The target is a P-II family nitrogen regulator from an unclassified Thalassotalea.

Target sequence: MSEIIYLTDVALITCVLDKKRTESVLLAARNVGARVASVHAVHGWGVRERFGALGVAVESEKDVIVFMVSSDQQDLMFEAIYKAAELNVPGIGYMFVSPVERVATYVPEAVRKELGVNPE

Starting minibinder sequence: GTITIIATLTNKKTGKTVTLTFTVPKSQKEAVIIFIMALVYKLGPDIEAVLKIYDNDDDDDDDDDEVYRIYNLN

Predicted complex (target, then binder):
């Protein structure tokens, strides 16, 4: 039997910042109650080997971090993440919030069984 | 074009895994990522995921696959 799950009252907080700040930002967000984060590296194009740059230059290694947070706590979490990432310092990175009106998801019973997670 | 997303979910307590594969238009990449984040959220604190994303239209010039790591922070 498949379980249909609604996530309401969530927001996504997206941070783009220097890779070396990622761990401290994740810990700070955890400490204020963030539950789930996705992290991926942004690989920039520099100057092509033989010719000048034809692509968009990304000047440093960056991570994009997306937190899924409760809307009730998004202001608290936004501020905690902003401080931990030191985004008040020019050039460090940026962040923004995207509201999610409603997320409907489906947890297949087979996935739950394969992972050994008890139905609750 | 299309992309292929291979999501491997792992129970970090037991080491058990499951792999989900999606072939979707590039425009749906973010929707799949959010779907997996919601799964990790609902499955519990021991679950994490790694998504590997392959551009089906791009030859493997650099062989740089896009990797998303999804953490349950509890």
């Amino acid at each position: 039997m498949s379980e249909i799950i609604y996530l309401t009252d969530v927001a996504l907080i997206t941070c783009v910042l220097d890779k070396k700040r990622t761990e401290s930002v994740l810990l700070a967000a955890r400490n204020v109650g963030a539950r789930v984060a996705s992290v991926h590296a942004v690989h920039g194009w520099g100057v092509r080997e033989r010719f000048g740059a034809l692509g968009v230059a990304v000047e440093s290694e960056k991570d994009v971090i997306v937190f899924m947070v409760s809307s009730d706590q998004q202001d608290l979490m936004f501020e905690a993440i902003y401080k931990a990432a030191e985004l008040n310092v020019p050039g460090i990175g940026y962040m923004f919030v995207s509201p999610v009106e409603r997320v409907a998801t489906y947890v297949p019973e087979a996935v739950r069984k394969e992972l050994g997670v008890n139905p609750e | 074009g299309t992309i292929t997303i291979i999501a491997t979910l792992t129970n970090k307590k037991t080491g058990k895994t499951v792999t989900l594969t999606f072939t979707v238009p590039k425009s749906q990449k973010e929707a799949v990522i959010i779907f997996i984040m919601a799964l990790v959220y609902k499955l519990g604190p021991d679950i994490e995921a790694v998504l590997k994303i392959y551009d089906n239209d791009d030859d493997d010039d650099d062989d740089d696959d896009e990797v998303y790591r999804i953490y349950n922070l509890n």

All structures and binding changes described here are computational predictions, not experimental observations.

Problem: What does I34V, in the binder's helix, do to the starting design?

Solution: Predicted binding is about the same. Ile34 rests against the target's Leu12, while the shorter valine only grazes Leu12, Met68 and Val103. That hydrophobic contact seems to contribute little, and the starting design remains the current lead.

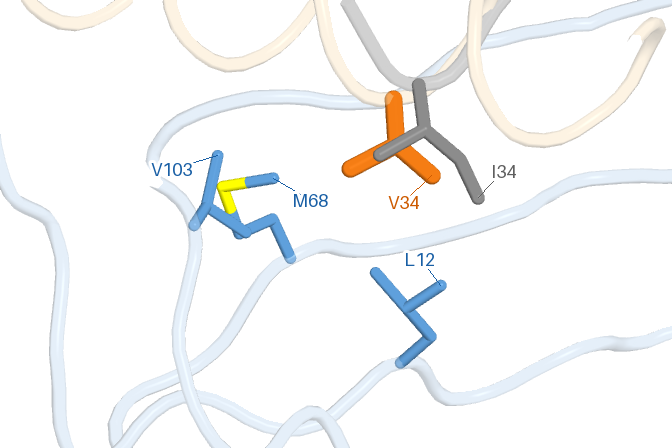
I34V near the target's Leu12, Met68 and Val103, with the old side chain gray, the new one orange and target residues blue. Only one of the repeated predictions is pictured each time, with dashes for its possible hydrogen bonds; the text follows the consensus of the predictions, so the two can differ.

Problem: How does K42L+Y68Q+Y71S compare with the current lead?

Solution: It is expected to be a weaker binder and is set aside. In the helix, Leu42 keeps lysine's contacts with the target's Ile5 and Leu7 and adds Val107. On the binder's fourth strand, Gln68 still hydrogen-bonds to the target's His40 and adds a bond to Ser38. Ser71 retains the backbone pairing with the target's Ala37 but loses tyrosine's contact with Val39. That loss may matter, though the three replacements cannot be judged separately.

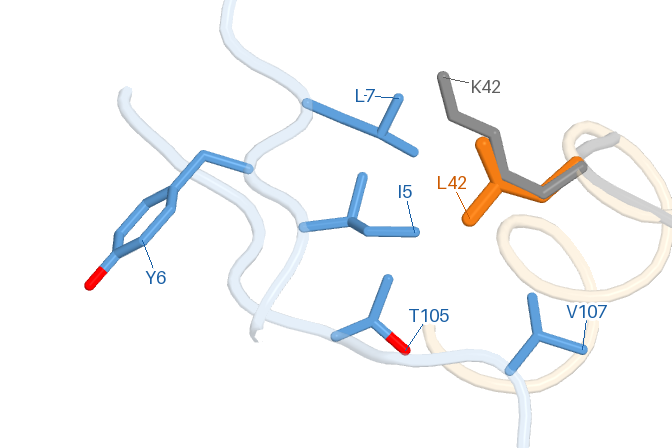
K42L with the target's Ile5, Leu7 and Val107.

Problem: What happens when K42D reverses the charge at this helix position?

Solution: Predicted affinity hardly moves, so the current lead stays. Aspartate keeps the contact with the target's Ile5, gives up Leu7 and forms a salt bridge with Arg112. The gain and loss may cancel, or both may be minor.

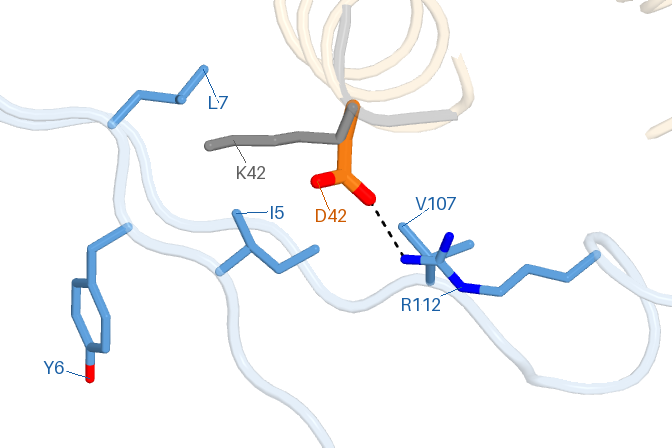
K42D with the target's Ile5, Leu7 and Arg112.

Problem: And if K42A cuts the side chain down to a methyl group?

Solution: This design is predicted to bind about as tightly as the current lead, and is not adopted. Alanine touches the target's Ile5 but no longer Leu7. With no salt bridge to compensate this time, the result suggests that Lys42 adds little.

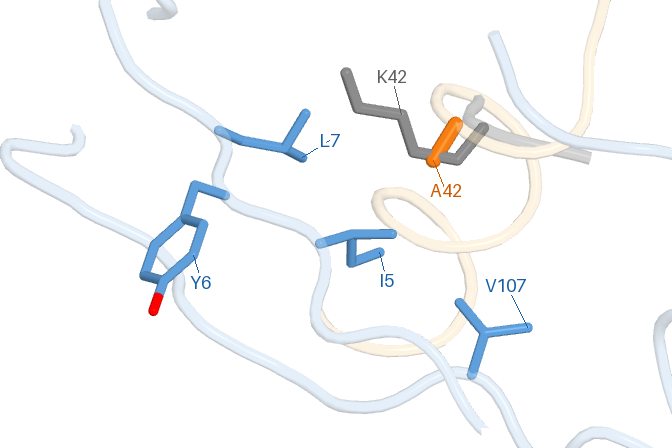
K42A beside the target's Ile5 and Leu7.

Problem: What is the effect of Y41A, one position earlier in the helix?

Solution: Predicted binding is essentially unchanged, and the current lead stands. Tyr41 lies against the target's Leu7, Arg35 and Val36, whereas alanine reaches only Val36. Despite its broad contact, the aromatic ring appears dispensable.

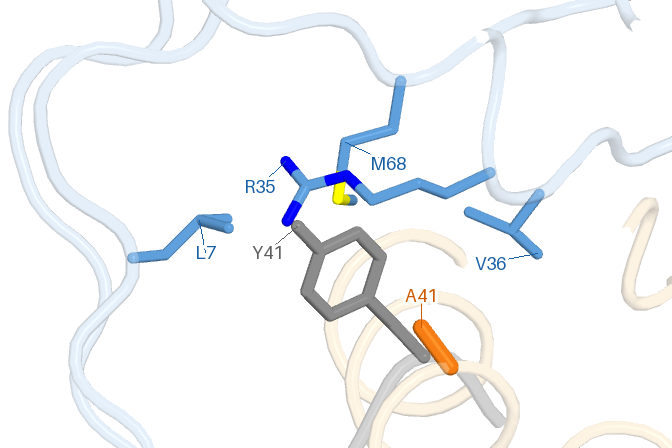
Y41A with the target's Leu7, Arg35 and Val36.

Problem: How does M37Y+Y41M+Y68N fare?

Solution: Predicted affinity falls, and the design is dropped. The binder's Met37 sits on the target's Val36, Ala37, Ser38, Val66 and Met68. Tyrosine trades Val66 for Phe67 and hydrogen-bonds to the backbone of Val36 and Met68. Met41 touches only the target's Val36, and Asn68 adds a hydrogen bond to its Ser38. Meanwhile, the binder's Leu73 loses the target's Phe67. The rigid ring at 37 may disturb neighboring packing, but it is not tested alone.

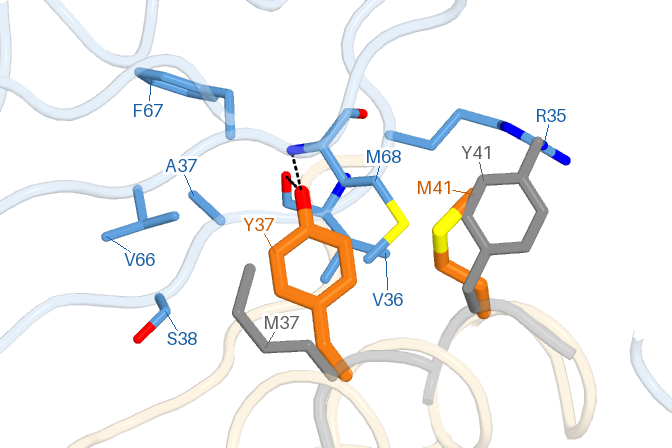
M37Y+Y41M with the target's Arg35 through Ser38 and Val66 through Met68.

Problem: What comes of D64Y+I70L+Y71R, in the fourth strand and the loop before it?

Solution: The design is predicted to bind more weakly and is not kept. Binder position 64 has no lasting target contact either way, and Leu70 meets the target's Ser38 just as isoleucine does. Arg71 gains a salt bridge with the target's Glu23 and a contact with Leu26, but leaves Val39. Losing that tyrosine contact is again a possible cause, though the other replacements may share the responsibility.

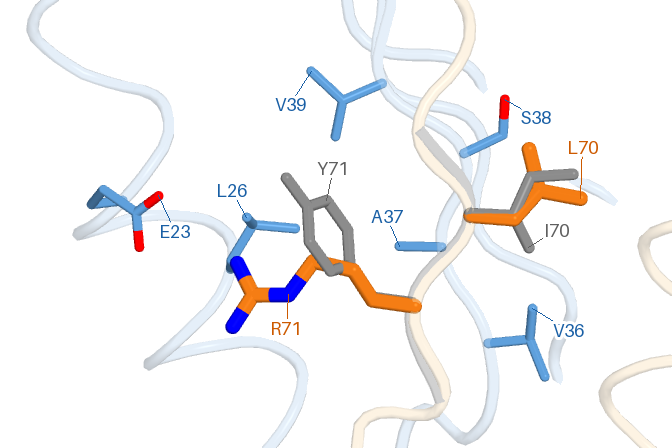
I70L+Y71R with the target's Glu23, Leu26, Ser38 and Val39.

Problem: What does T17Y+I70M+N74E do?

Solution: Predicted binding stays level, leaving the current lead in place. On the binder's second strand, Tyr17 only skims the target's Glu114 and Leu115, as threonine does. Met70 preserves the contact with the target's Ser38. At the binder's C-terminus, Glu74 turns a faint contact with the target's Arg35 into a salt bridge, yet the combination shows no net benefit.

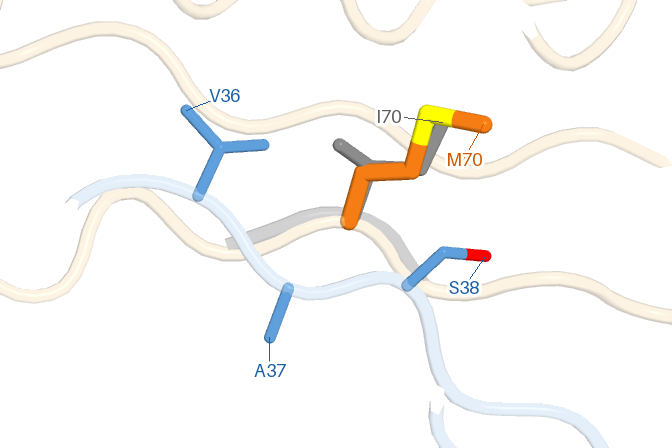
I70M beside the target's Val36, Ala37 and Ser38.

Problem: How does Y41E, which puts an acid in the helix, affect the design?

Solution: Predicted affinity rises, and this becomes the current lead. Glutamate gives up tyrosine's contact with the target's Leu7, stays against Arg35 and Val36, and forms a salt bridge with Arg35. Since removing the ring with alanine makes no difference, the gain probably comes from the charge pairing.

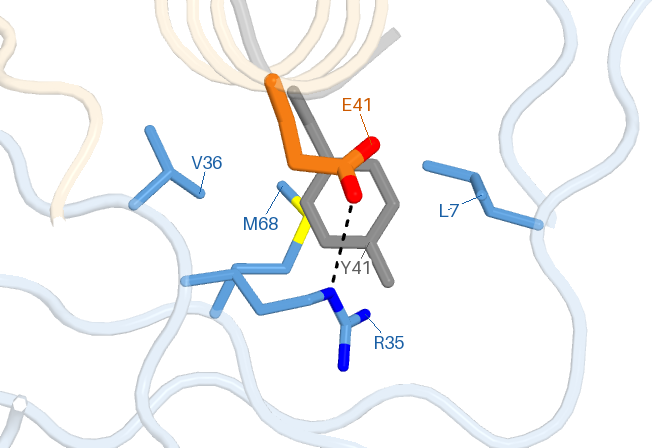
Y41E with the target's Leu7, Arg35 and Val36.

Problem: What follows from L73A, near the binder's C-terminus?

Solution: It is expected to be a much weaker binder and is discarded. Leu73 nestles among the target's Arg30, Ala34, Arg35, Val36 and Phe67, while its backbone hydrogen-bonds to Arg30 and Arg35. With alanine, no reliable bound arrangement emerges, so the new contacts cannot be described. Leucine likely anchors the end of the strand by filling a space that a methyl group cannot.

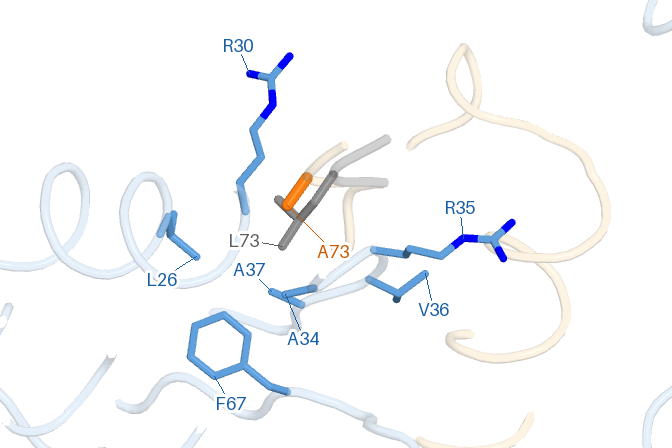
L73A with the target's Arg30, Ala34, Arg35, Val36 and Phe67.

Problem: How does L43F+Y68V+L73G compare with the current lead?

Solution: Predicted binding is far weaker, so the current lead stays. In the helix, Phe43 keeps leucine's contact with the target's Val117 and exchanges Arg112 for Val107 and Val111. Val68 still touches the target's His40. Gly73 retains only the backbone pairing with the target's Arg35, losing all of leucine's side-chain contacts. Given the alanine result, position 73 is a likely contributor, although the others are not cleared.

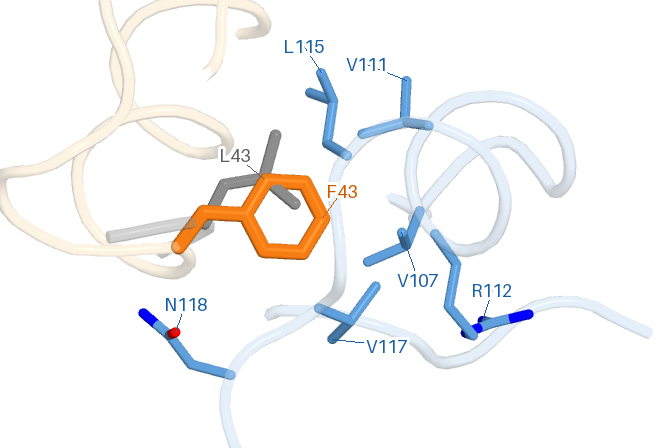
L43F with the target's Val107, Val111, Arg112 and Val117.

Problem: What about L43M+I70L+Y71E?

Solution: Predicted affinity falls sharply, and the design is passed over. Met43 leaves the target's Arg112 and touches Val107, Val111, Val117 and Pro119, while Leu70 stays on the target's Ser38. Glu71 keeps its backbone bond to the target's Ala37 but loses Val39. Every design so far that replaces Tyr71 loses this contact and has weaker predicted binding, always alongside other changes. The contacts do not explain why this drop is so large.

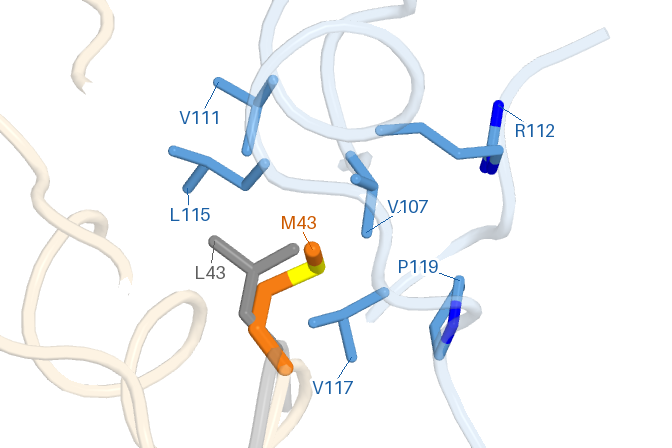
L43M with the target's Val107, Val111, Arg112, Val117 and Pro119.

Problem: What does the conservative replacement K42R do?

Solution: There is no clear change in predicted binding, and it is not carried forward. Arginine touches the target's Ile5 and Val107, as lysine does in the current lead. Nearby, the binder's Phe35 picks up the target's Tyr106 and its Ala38 picks up Thr105, without evident benefit.

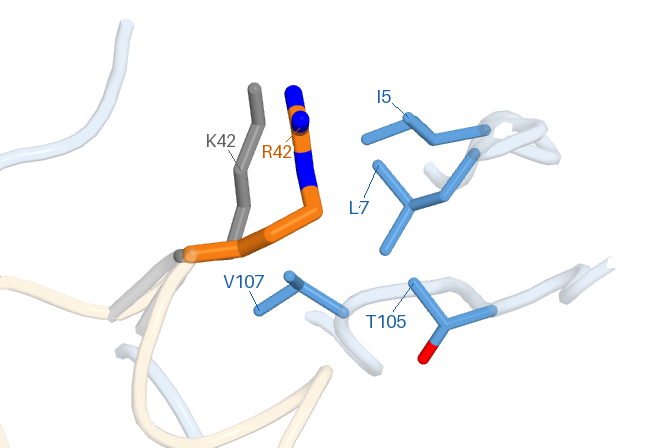
K42R with the target's Ile5, Thr105 and Val107.

Problem: What happens when I70V shortens a side chain on the fourth strand?

Solution: The design is expected to bind about as well as the current lead, which stays. Valine preserves the contact with the target's Ser38, although the binder's Asn74 slips away from the target's Arg35. Both residues are beta-branched and suit a strand, and isoleucine's extra carbon seems unnecessary.

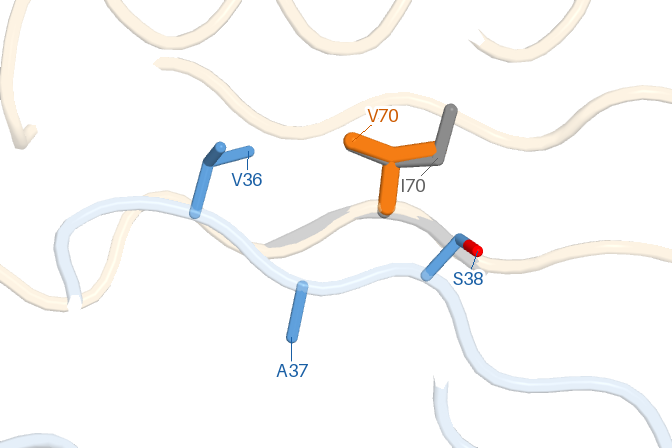
I70V next to the target's Val36, Ala37 and Ser38.

Problem: How does L39D+K42R+N74Q fare?

Solution: It is predicted to bind much more tightly and becomes the current lead. In the helix, Leu39 only rests on the target's Val107. Aspartate keeps that contact and adds hydrogen bonds to Thr105 and the Tyr106 backbone. Arg42 now hydrogen-bonds to the backbone of the target's Glu3 and Thr105 and forms a salt bridge with Glu120, despite lying near the like-charged Arg112. Gln74 adds a hydrogen bond to the target's Arg35, and the binder's Phe35 gains contacts with Ala104 and Tyr106 of the target. Since K42R alone has no clear effect, Asp39 may help position the arginine in a shared polar network, but the credit belongs to the combination.

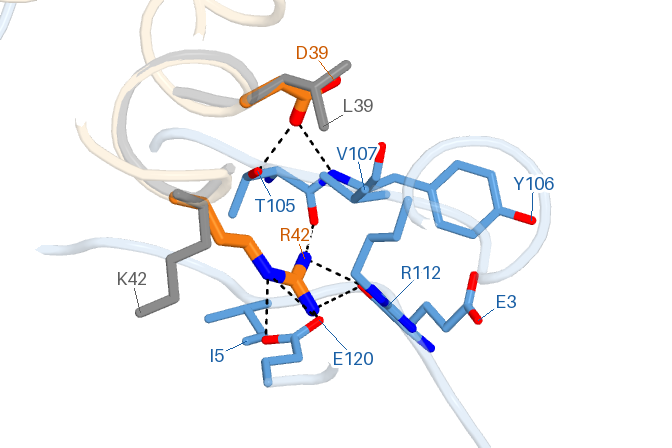
L39D+K42R with the target's Glu3, Thr105, Tyr106, Val107, Arg112 and Glu120.

Problem: What is the effect of D39E, which lengthens the acid by one carbon?

Solution: Predicted binding is weaker, so Asp39 stays. Glutamate still touches the target's Thr105 and Val107 and bonds to the Tyr106 backbone, but the hydrogen bond to Thr105 is gone. The binder's Arg42 also loses its bonds to the backbone of the target's Glu3 and Thr105. With the charge unchanged, the network appears to depend on aspartate's shorter reach.

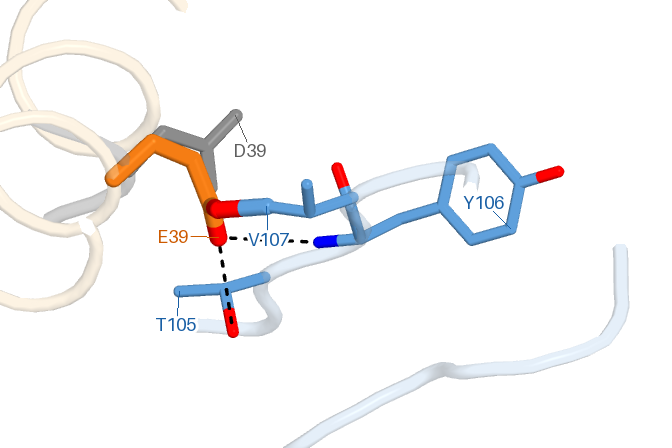
D39E with the target's Thr105, Tyr106 and Val107.

Problem: What does V67I, on the fourth strand, change?

Solution: Predicted affinity holds steady, and the current lead is retained. Both side chains make only glancing contact with the target's Val39, His40 and Ala41, so the added carbon probably has little to engage.

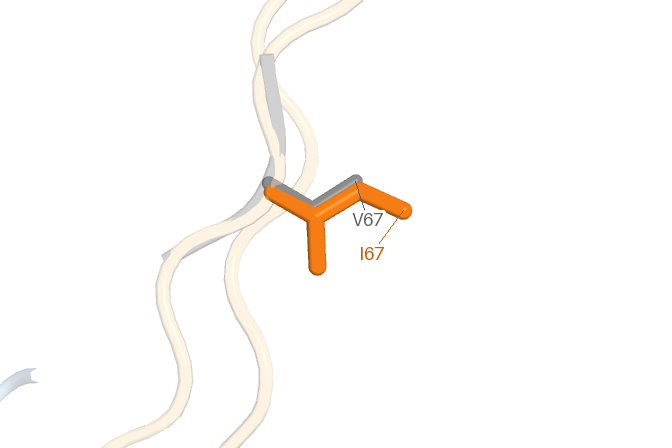
V67I, with no target residue close enough to be drawn.

Problem: What happens when F35I swaps a ring in the helix for a branched side chain?

Solution: The design is expected to be a weaker binder and is not adopted. Phe35 lies along the target's Ala104, Thr105 and Tyr106, whereas isoleucine only brushes Val103, Ala104 and Thr105. The binder's Asp39 also loses its bond to the target's Tyr106 backbone, and Arg42 loses its hold on Thr105. The ring seems both to cover this strand and to support the neighboring hydrogen bonds.

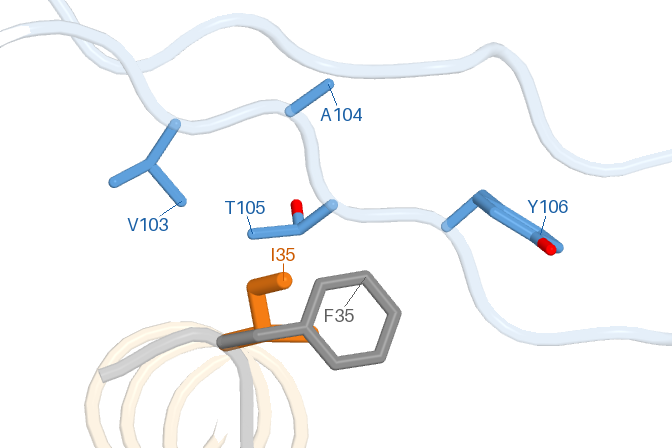
F35I with the target's Val103, Ala104, Thr105 and Tyr106.

The best design overall carries L39D+Y41E+K42R+N74Q. It is predicted to bind much more tightly than the starting design, with a confidently modelled interface.

Final sequence: GTITIIATLTNKKTGKTVTLTFTVPKSQKEAVIIFIMADVERLGPDIEAVLKIYDNDDDDDDDDDEVYRIYNLQ

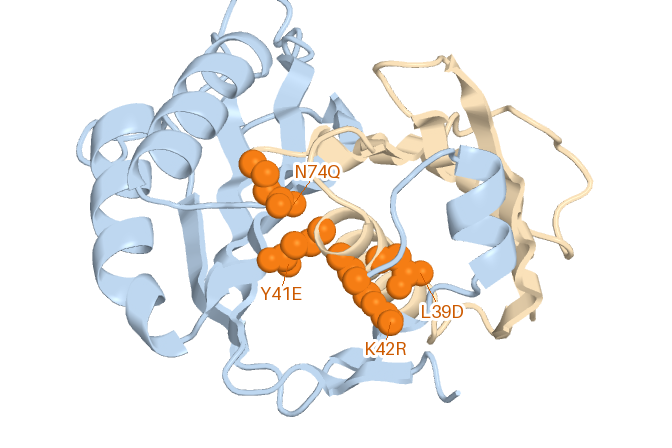
The final complex, with the target pale blue, the binder pale orange and the side chains that differ from the start as orange spheres.

The predictions favor a binder whose fourth strand pairs with the target's Ala37 and Val39 backbone and is followed by Leu73, filling the space between the target's Arg30 and Phe67. From the helix, they favor glutamate at 41 opposite the target's Arg35, and an aromatic ring at 35 with a short acid at 39 along the target's Ala104 to Val107. Arg42 and Gln74 are favored only as part of the combination with Asp39.

Keeping the binder's Tyr71, Tyr68, Met37 and Leu43 is prudent, though they are replaced only in combinations. Binder positions 34 and 70 tolerate valine, and 67 tolerates isoleucine. The predictions argue against shrinking Leu73, lengthening Asp39, trading Phe35 for isoleucine, or assuming that any added salt bridge or hydrogen bond will help.